Side chain changes in a nanobody against a Micromonosporaceae protein

The target is a restriction endonuclease type II-like domain-containing protein from Micromonosporaceae: MTDFQRAVHRRLTAAGLRAVPQFRIGNFKVDFMIATPDGRRLAVECDGDSYHGAEAFAHDLRRQAILERVGNCVFVRLRASVFHRDPDAAMRPVWERAEELGLIVTSRADT

The starting binder is a nanobody (VHH): QVQLQESGGGLVQPGGSLRLSCAASGTTVRSYLMGWYRQAPGKERELVASIWRRGRTNYAESVEGRFTISRDNVKNTLYLQMNSLKPEDTAMYYCRDVVKESWGQGTQVTVSS

Co-folded model of the target and the binder:
Amino acid sequence: MTDFQRAVHRRLTAAGLRAVPQFRIGNFKVDFMIATPDGRRLAVECDGDSYHGAEAFAHDLRRQAILERVGNCVFVRLRASVFHRDPDAAMRPVWERAEELGLIVTSRADT
Amino acid sequence: QVQLQESGGGLVQPGGSLRLSCAASGTTVRSYLMGWYRQAPGKERELVASIWRRGRTNYAESVEGRFTISRDNVKNTLYLQMNSLKPEDTAMYYCRDVVKESWGQGTQVTVSS
């Protein structure tokens, strides 16, 4: 995991969300996956600061659309530059989606 | 700077009730996720109850139906109503702003005959 991914994972864990790193859906992998009791999933992608060309960006959007339909998941994408500038603000969409999906906070507390 | 101060702990007989309070400053109790945690001697700190920004709540199985988490946005205070207390509820209770990773100092609850 990159330092960015580790920082995001720590915050997910601190919030009591059980995030599976490098989760596979068919031939695809997502950086973090959090399941709901009803089978819906929250995928969190940690994107770098740049896309290299329109083809790579379009490919990423097509991949996400397939995974959302087939994998029954909702995506939140985080950019490294946004996260490093204000990690609390960058994580807000994650918390909003987690509440909307009814994600269960684990009983264990971090120290 | 986030500051959380718990109060309302004490000694109570089995079957009794207590209401814990957590006064917040530097944050609001309408944070994305607020929670009550407890730690008994020799055990790990565990989540007791949590409340999300829009009001969704979760409870540990061991307290479900006996404890109620709530908040007062005007007083900026988080509450834990604890009913039907048992000796196994004896612990130091902590308030937490989970997503800001801030802890209170704790308040002791002791359930003993």

The site spans helical target residues from Arg10 to Ala15 and from Asp88 to Glu99, plus loop residues Leu17 and Gly102 to Ala109. The nanobody's CDR loops mainly face the helices, while its framework lies along the Gly102 to Ala109 stretch. Numbering runs sequentially along each chain, without an antibody scheme, and residues below belong to the binder unless marked as the target's.

All structures and outcomes here come from a structure prediction model, and real binding may differ. Each variant is built on, and compared with, the best design so far, called the template.

What does V98M/V99L do in CDR3, where Val98 rests against target Ala15 and Val99 against target Trp95?

Result: The variant scores below the template, and the model cannot place it reliably. Both side chains stay hydrophobic, so length or shape may be the difficulty, though either change could be responsible.

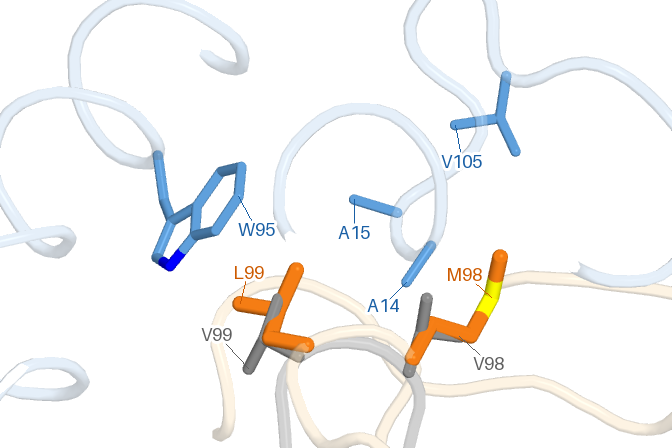
V98M/V99L near target Ala14, Ala15, Trp95 and Val105, with old side chains gray, new ones orange and target residues blue. Dashes in these pictures mark polar contacts in a single prediction; the text counts only contacts that most of the models share.

How does R56L/V98M fare? Arg56 in CDR2 touches target Gly102, and Val98 touches target Ala15.

Result: Predicted affinity rises, and this becomes the template. Leu56 lies against target Glu99 as well as Gly102, while Met98 keeps the contact with target Ala15. The added packing may help. Since methionine is tolerated at 98, suspicion for the previous loss shifts toward Leu99.

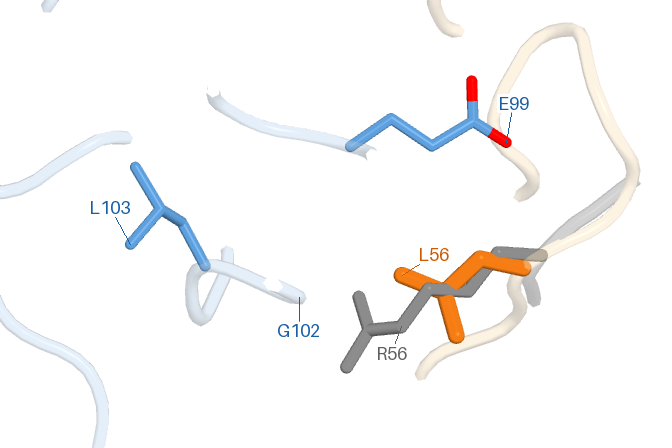
R56L beside target Glu99, Gly102 and Leu103.

What follows from G55S/V99I? The backbone of Gly55 in CDR2 hydrogen bonds to target Glu99, and Val99 meets target Trp95.

Result: The variant underperforms by a wide margin in silico, with no dependable binding arrangement. Glycine may permit a backbone turn that serine strains, but the two changes are not separated here.

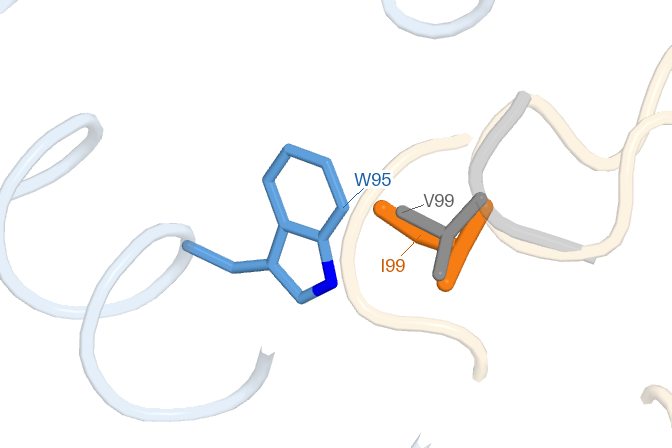
V99I overlaid on the template's pose, beside target Trp95.

What about G55S/R96K? Gly55 bonds to target Glu99, while Arg96 in CDR3 hydrogen bonds to the backbone of target Ala14.

Result: Predicted affinity falls steeply, and the nanobody's placement is uncertain. Ser55 is common to both large losses, although the shorter lysine may also fail to reach the target backbone.

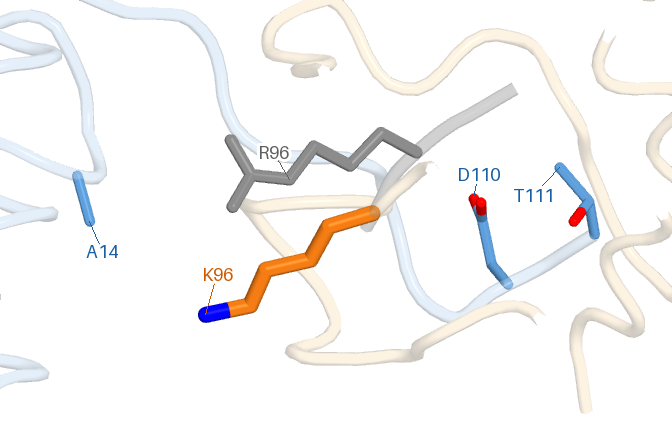
R96K with target Ala14, Asp110 and Thr111.

How does S50E/V99R compare? Ser50 in CDR2 grazes target Val105, and Val99 sits against target Trp95.

Result: It scores far below the template and has no settled position on the target. Each change brings a charge beside a hydrophobic residue, where shedding water is probably costly.

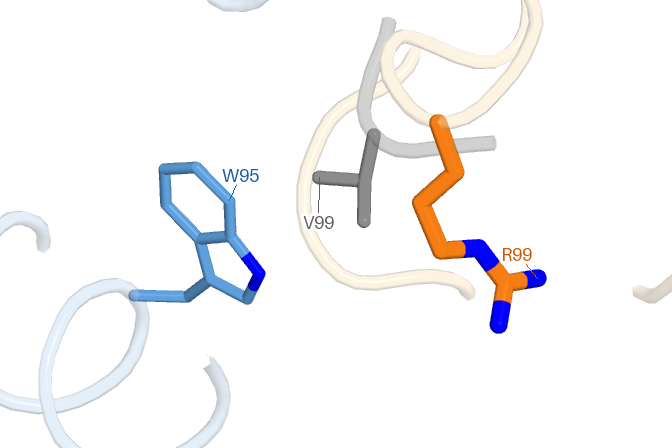
V99R overlaid on the template's pose, next to target Trp95.

What happens with R53P/N58D in CDR2? Arg53 makes slight contact with target Glu99, as Asn58 does with target Ile104 and Val105.

Result: Predicted affinity drops sharply, leaving no trustworthy model of the complex. Proline may distort the loop, and both changes make CDR2 less positive near an acidic part of the target.

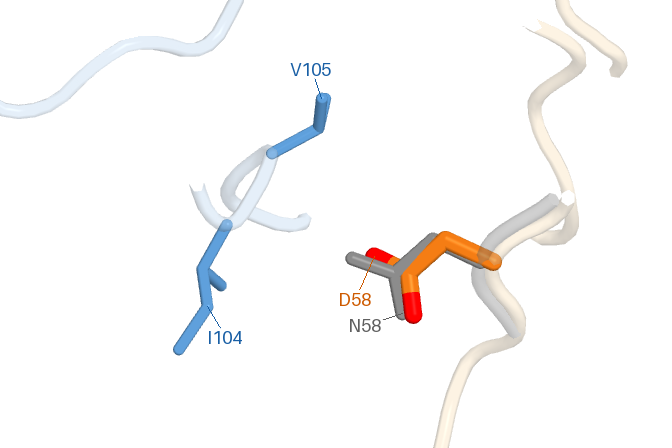
N58D overlaid on the template's pose, near target Ile104 and Val105.

What does M98N/V99I do, given that Met98 touches target Ala15 and Val99 touches target Trp95?

Result: It outperforms the template in silico, and both changes carry forward. Asn98 stays against target Ala15 and adds a hydrogen bond to its backbone. Ile99 remains on target Trp95, and Trp52 gains contact with target Leu17. An amide plausibly suits exposed backbone at a helix end, while isoleucine keeps valine's branching and adds nonpolar surface. Their shares of the gain are unknown, but Ile99 now looks an unlikely cause of the G55S/V99I loss.

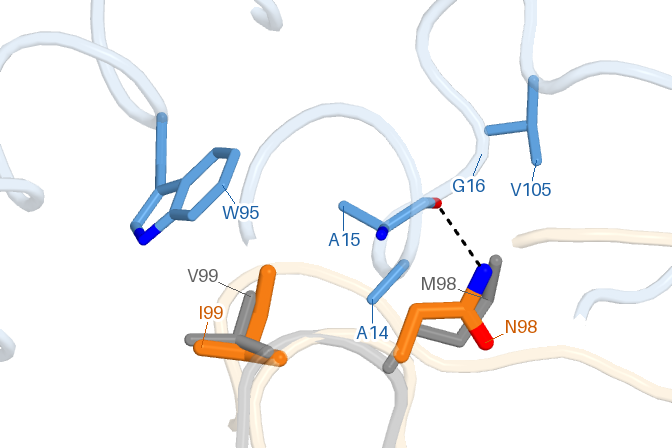
M98N/V99I among target Ala14, Ala15, Gly16, Trp95 and Val105.

How does W52K/L56I fare in CDR2? Trp52 nestles among target Leu17, Trp95, Ala98 and Glu99. Leu56 contacts target Glu99 and Gly102, with a backbone hydrogen bond to the former.

Result: The variant scores far lower, and its docking is unreliable. A thin, charged lysine probably cannot cover the largely nonpolar patch under the tryptophan ring, though Ile56 may contribute.

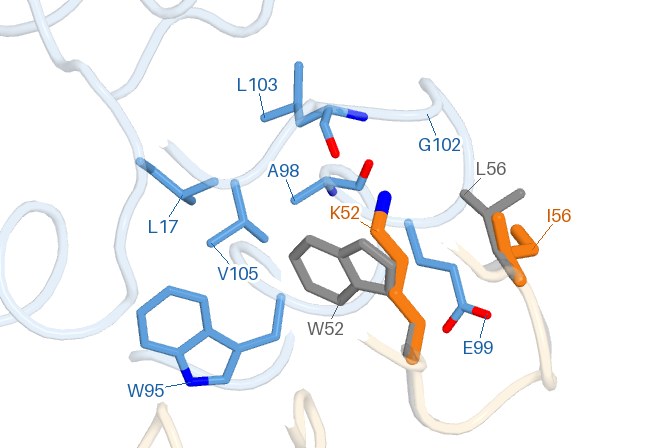
W52K/L56I overlaid on the template's pose, with target Leu17, Trp95, Ala98, Glu99 and Gly102.

And W52H/R53N? Trp52 covers that same target patch, and the Arg53 backbone hydrogen bonds to target Glu99.

Result: Predicted affinity falls a long way, and no clear binding mode emerges. Histidine is aromatic but may be too small and polar here. Losing the charge of Arg53 could also matter.

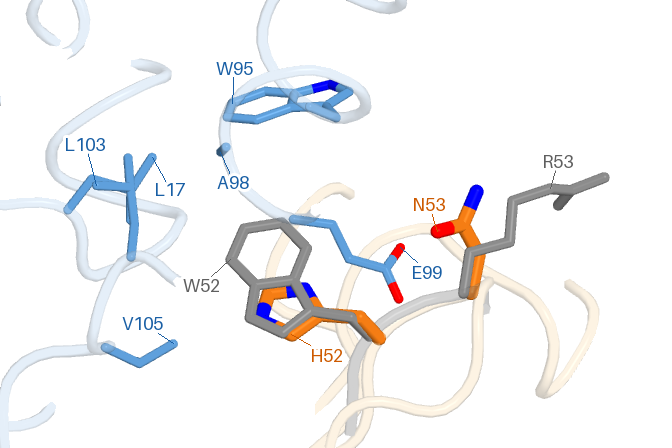
W52H/R53N overlaid on the template's pose, with target Leu17, Trp95, Ala98 and Glu99.

What comes of Y32H/I99M? Tyr32 in CDR1 lies across target Arg92, Trp95 and Glu96, hydrogen bonding to the last. Ile99 also touches target Trp95.

Result: This pair greatly underperforms in silico, and its contacts cannot be assigned with confidence. Both changes alter the surroundings of target Trp95, which a smaller ring and a more flexible chain may enclose less well.

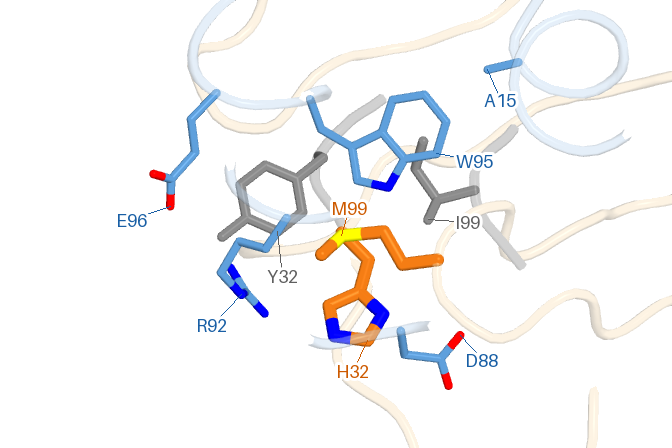
Y32H/I99M near target Asp88, Arg92, Trp95 and Glu96.

How does L33V/R53K compare? Leu33 in CDR1 leans on target Val105, and Arg53 bonds through its backbone to target Glu99.

Result: It scores about level, and the template stays. Val33 only brushes target Ala15 and Val105, and Lys53 only brushes target Glu99. Keeping hydrophobicity at 33 and positive charge at 53 may be enough.

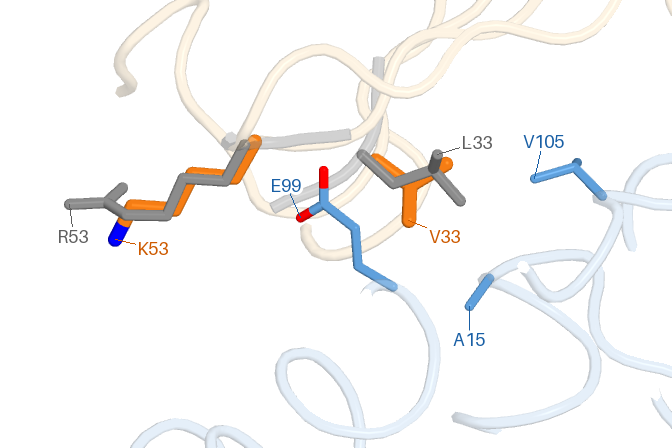
L33V/R53K with target Ala15, Glu99 and Val105.

What does G55K/L56Y do? Both existing residues bond through their backbones to target Glu99, and Leu56 also rests against target Glu99 and Gly102.

Result: Predicted affinity is much lower, with the binding geometry unresolved. Extra bulk at these neighbouring positions may disturb the turn that presents the backbone to the target.

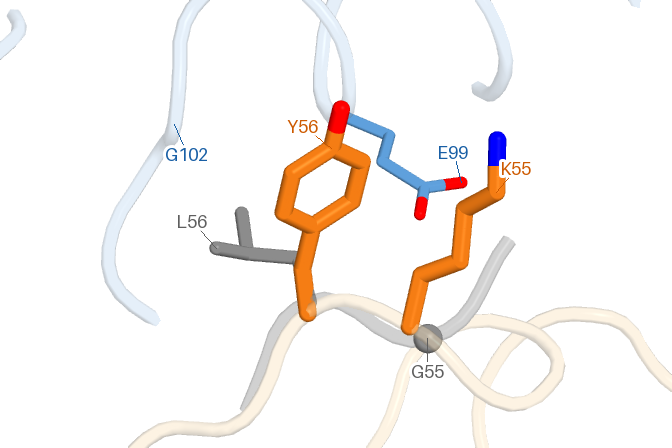
G55K/L56Y overlaid on the template's pose, beside target Glu99 and Gly102.

What about L33P/N98D? Leu33 contacts target Val105, while Asn98 touches target Ala15 and bonds to its backbone.

Result: The variant scores far below the template and is not placed convincingly. Proline may disrupt the strand at the end of CDR1. Aspartate, unlike asparagine, has no side chain hydrogen to donate to a backbone carbonyl, so either change could be at fault.

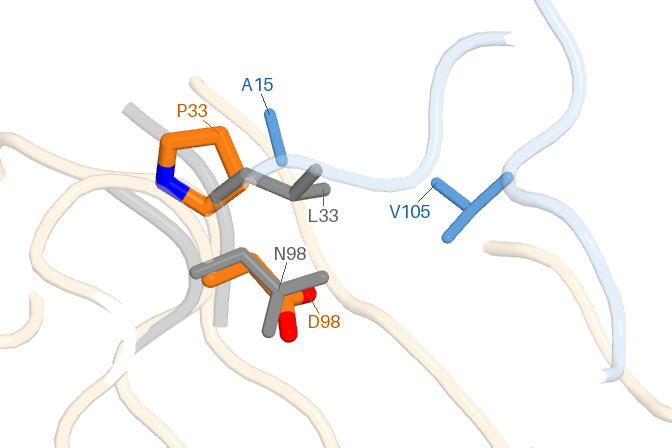
L33P/N98D overlaid on the template's pose, near target Ala15 and Val105.

How does L56R/T57I fare? Leu56 touches target Glu99 and Gly102 and makes its backbone bond, whereas Thr57, also in CDR2, has no persistent contact with the target.

Result: Predicted affinity rises, making this the template. The restored Arg56 makes the same contacts as leucine, and Ile57 finds no lasting partner, so the contacts do not explain the gain. Arginine may suit the nearby acidic surface, or isoleucine may steady the strand.

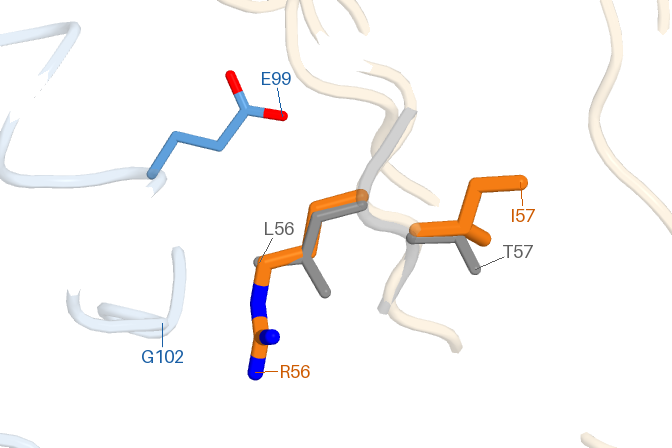
L56R/T57I beside target Glu99 and Gly102.

What follows from S50T/R56Q? Ser50 skims target Val105, while Arg56 lies against target Glu99 and Gly102, its backbone bonded to the glutamate.

Result: It underperforms heavily in silico. Thr50 has no consistent contact, and Gln56 loses the backbone bond and only grazes those two target residues. Framework Glu44 loses a salt bridge to target Arg108, and Trp52 parts from target Val105. These more distant losses suggest that the nanobody shifts as a whole.

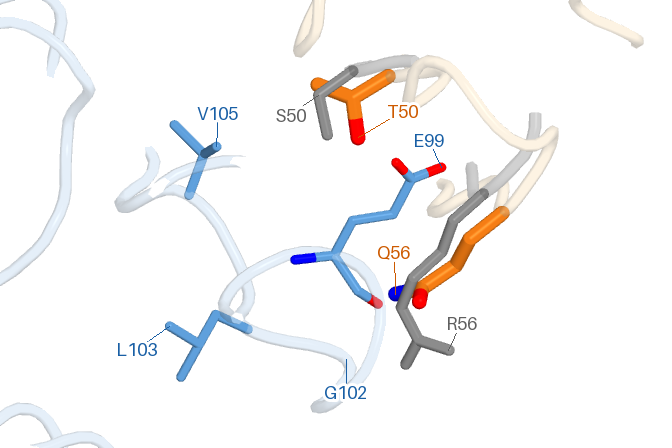
S50T/R56Q with target Glu99, Gly102, Leu103 and Val105.

What happens with W52Q/I99V? Trp52 now touches target Leu17, Ala98, Glu99 and Val105, and Ile99 meets target Trp95.

Result: Predicted affinity plunges, and the model finds no reliable fit. Valine serves at 99 in earlier templates, so the likelier cause is replacing the broad ring at 52 with a polar amide.

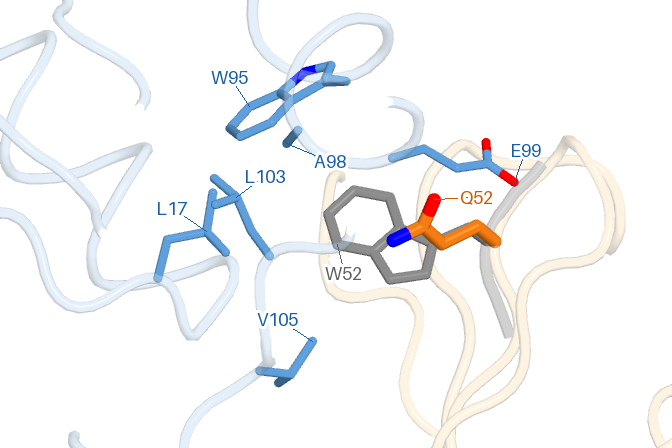
W52Q overlaid on the template's pose, among target Leu17, Trp95, Ala98, Glu99 and Val105.

How does S31N/Y32W in CDR1 compare? Ser31 has no regular target partner. Tyr32 spans target Arg92, Trp95 and Glu96, with a hydrogen bond to the glutamate.

Result: Predicted affinity is essentially unchanged, and the template is kept. Asn31 also lacks a partner. Trp32 still touches target Trp95 and Glu96 but gives up target Arg92 and the hydrogen bond, while Arg54 gains packing and a salt bridge with target Glu96. Gains and losses may cancel.

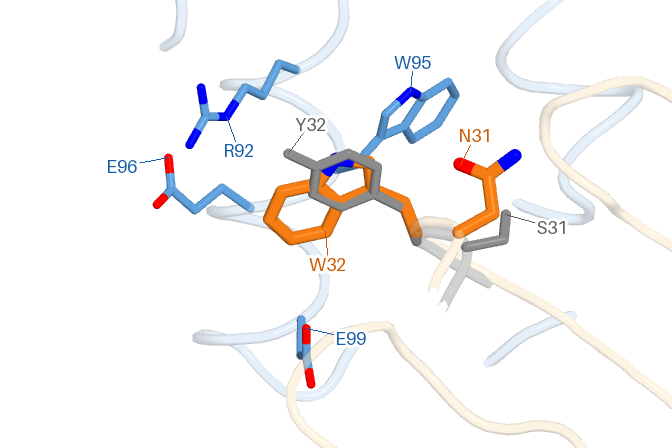
S31N/Y32W near target Arg92, Trp95, Glu96 and Glu99.

What does G55R/N98S do? The Gly55 backbone bonds to target Glu99, and Asn98 bonds to the backbone of target Ala15.

Result: The variant scores below the template. Both hydrogen bonds disappear, leaving Arg55 in faint contact with target Glu99 and Ser98 with target Ala14 and Ala15. Leu33 gains contact with target Ala15, apparently without making up the loss. Serine may be too short to stand in for asparagine, and arginine may reshape the turn.

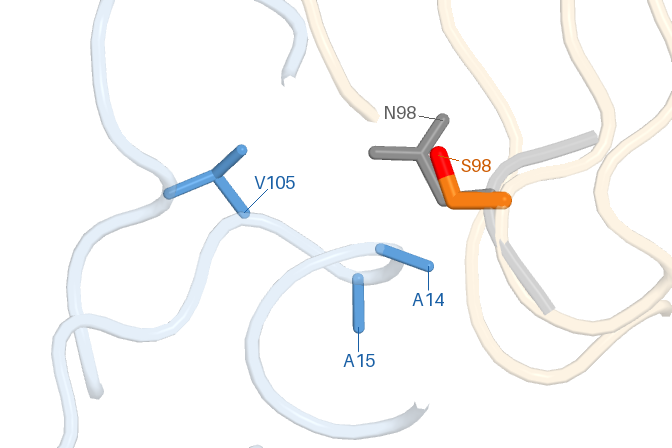
N98S beside target Ala14, Ala15 and Val105.

What comes of N98V/I99V, which restores the starting CDR3? Asn98 touches and hydrogen bonds to target Ala15, and Ile99 rests on target Trp95.

Result: Predicted affinity falls far. The valines still reach the same target residues, but the hydrogen bond is gone, as are the Glu44 salt bridge to target Arg108 and the Trp52 contact with target Leu17. Together, Asn98 and Ile99 seem to help seat the wider interface.

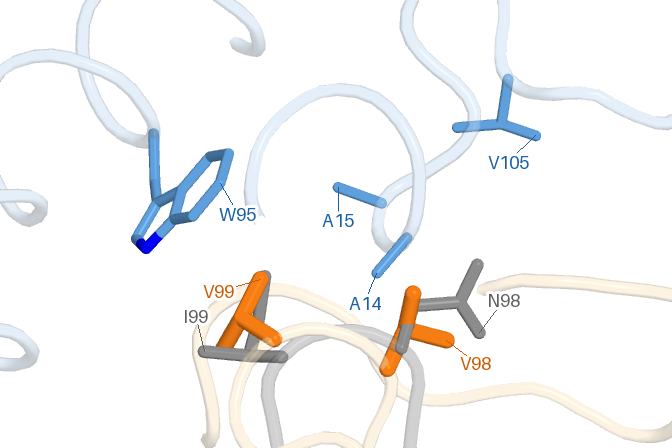
N98V/I99V with target Ala14, Ala15, Trp95 and Val105.

The best design overall is the template reached with L56R/T57I. It differs from the start by T57I/V98N/V99I, scores far above it, and has a confidently predicted interface.

Its sequence is: QVQLQESGGGLVQPGGSLRLSCAASGTTVRSYLMGWYRQAPGKERELVASIWRRGRINYAESVEGRFTISRDNVKNTLYLQMNSLKPEDTAMYYCRDNIKESWGQGTQVTVSS

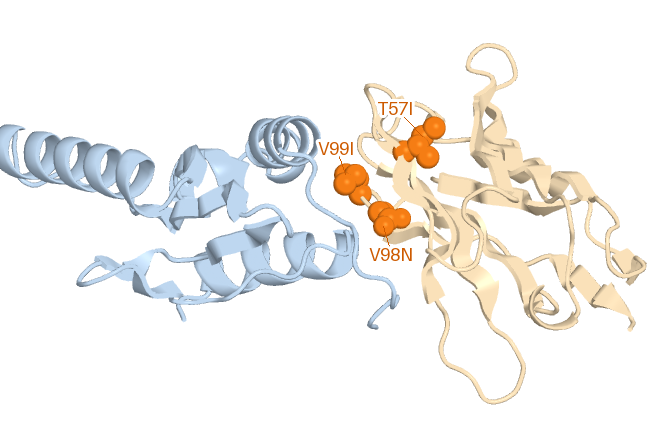
The whole final complex, with the target pale blue, the binder pale orange and the side chains changed by T57I/V98N/V99I as orange spheres.

Against this target, the predictions favor hydrophobic cover for the surface around target Leu17, Trp95 and Val105. That means tryptophan at 52, a large aromatic ring at 32 (tyrosine or tryptophan), and isoleucine at 99, paired with an asparagine at 98 that bonds to the backbone of target Ala15. They also favor a CDR2 turn whose backbone bonds to target Glu99, with glycine at 55 and, in the best combination, Arg56 beside Ile57. Positions 33 and 53 accept the conservative changes tried.

Around this core, Arg96 bonds to the backbone of target Ala14, framework Leu47 pairs backbones with target Ser107, and Tyr37 and Trp103 meet target Ala109. Glu44, Lys100 and Glu101 form salt bridges with target Arg108, Asp88 and Arg10 respectively, although none of these supporting contacts is tested on its own.

The predictions disfavor smaller polar or charged residues at 52, histidine at 32, replacing Gly55, proline at 33 or 53, new acidic groups at 50, 58 or 98, and leucine, methionine or arginine at 99. Even the mild-looking S50T/R56Q is costly. Because every variant carries two changes, these preferences are firmest where a pattern repeats: keep Trp52 and Gly55, and keep Asn98 together with Ile99.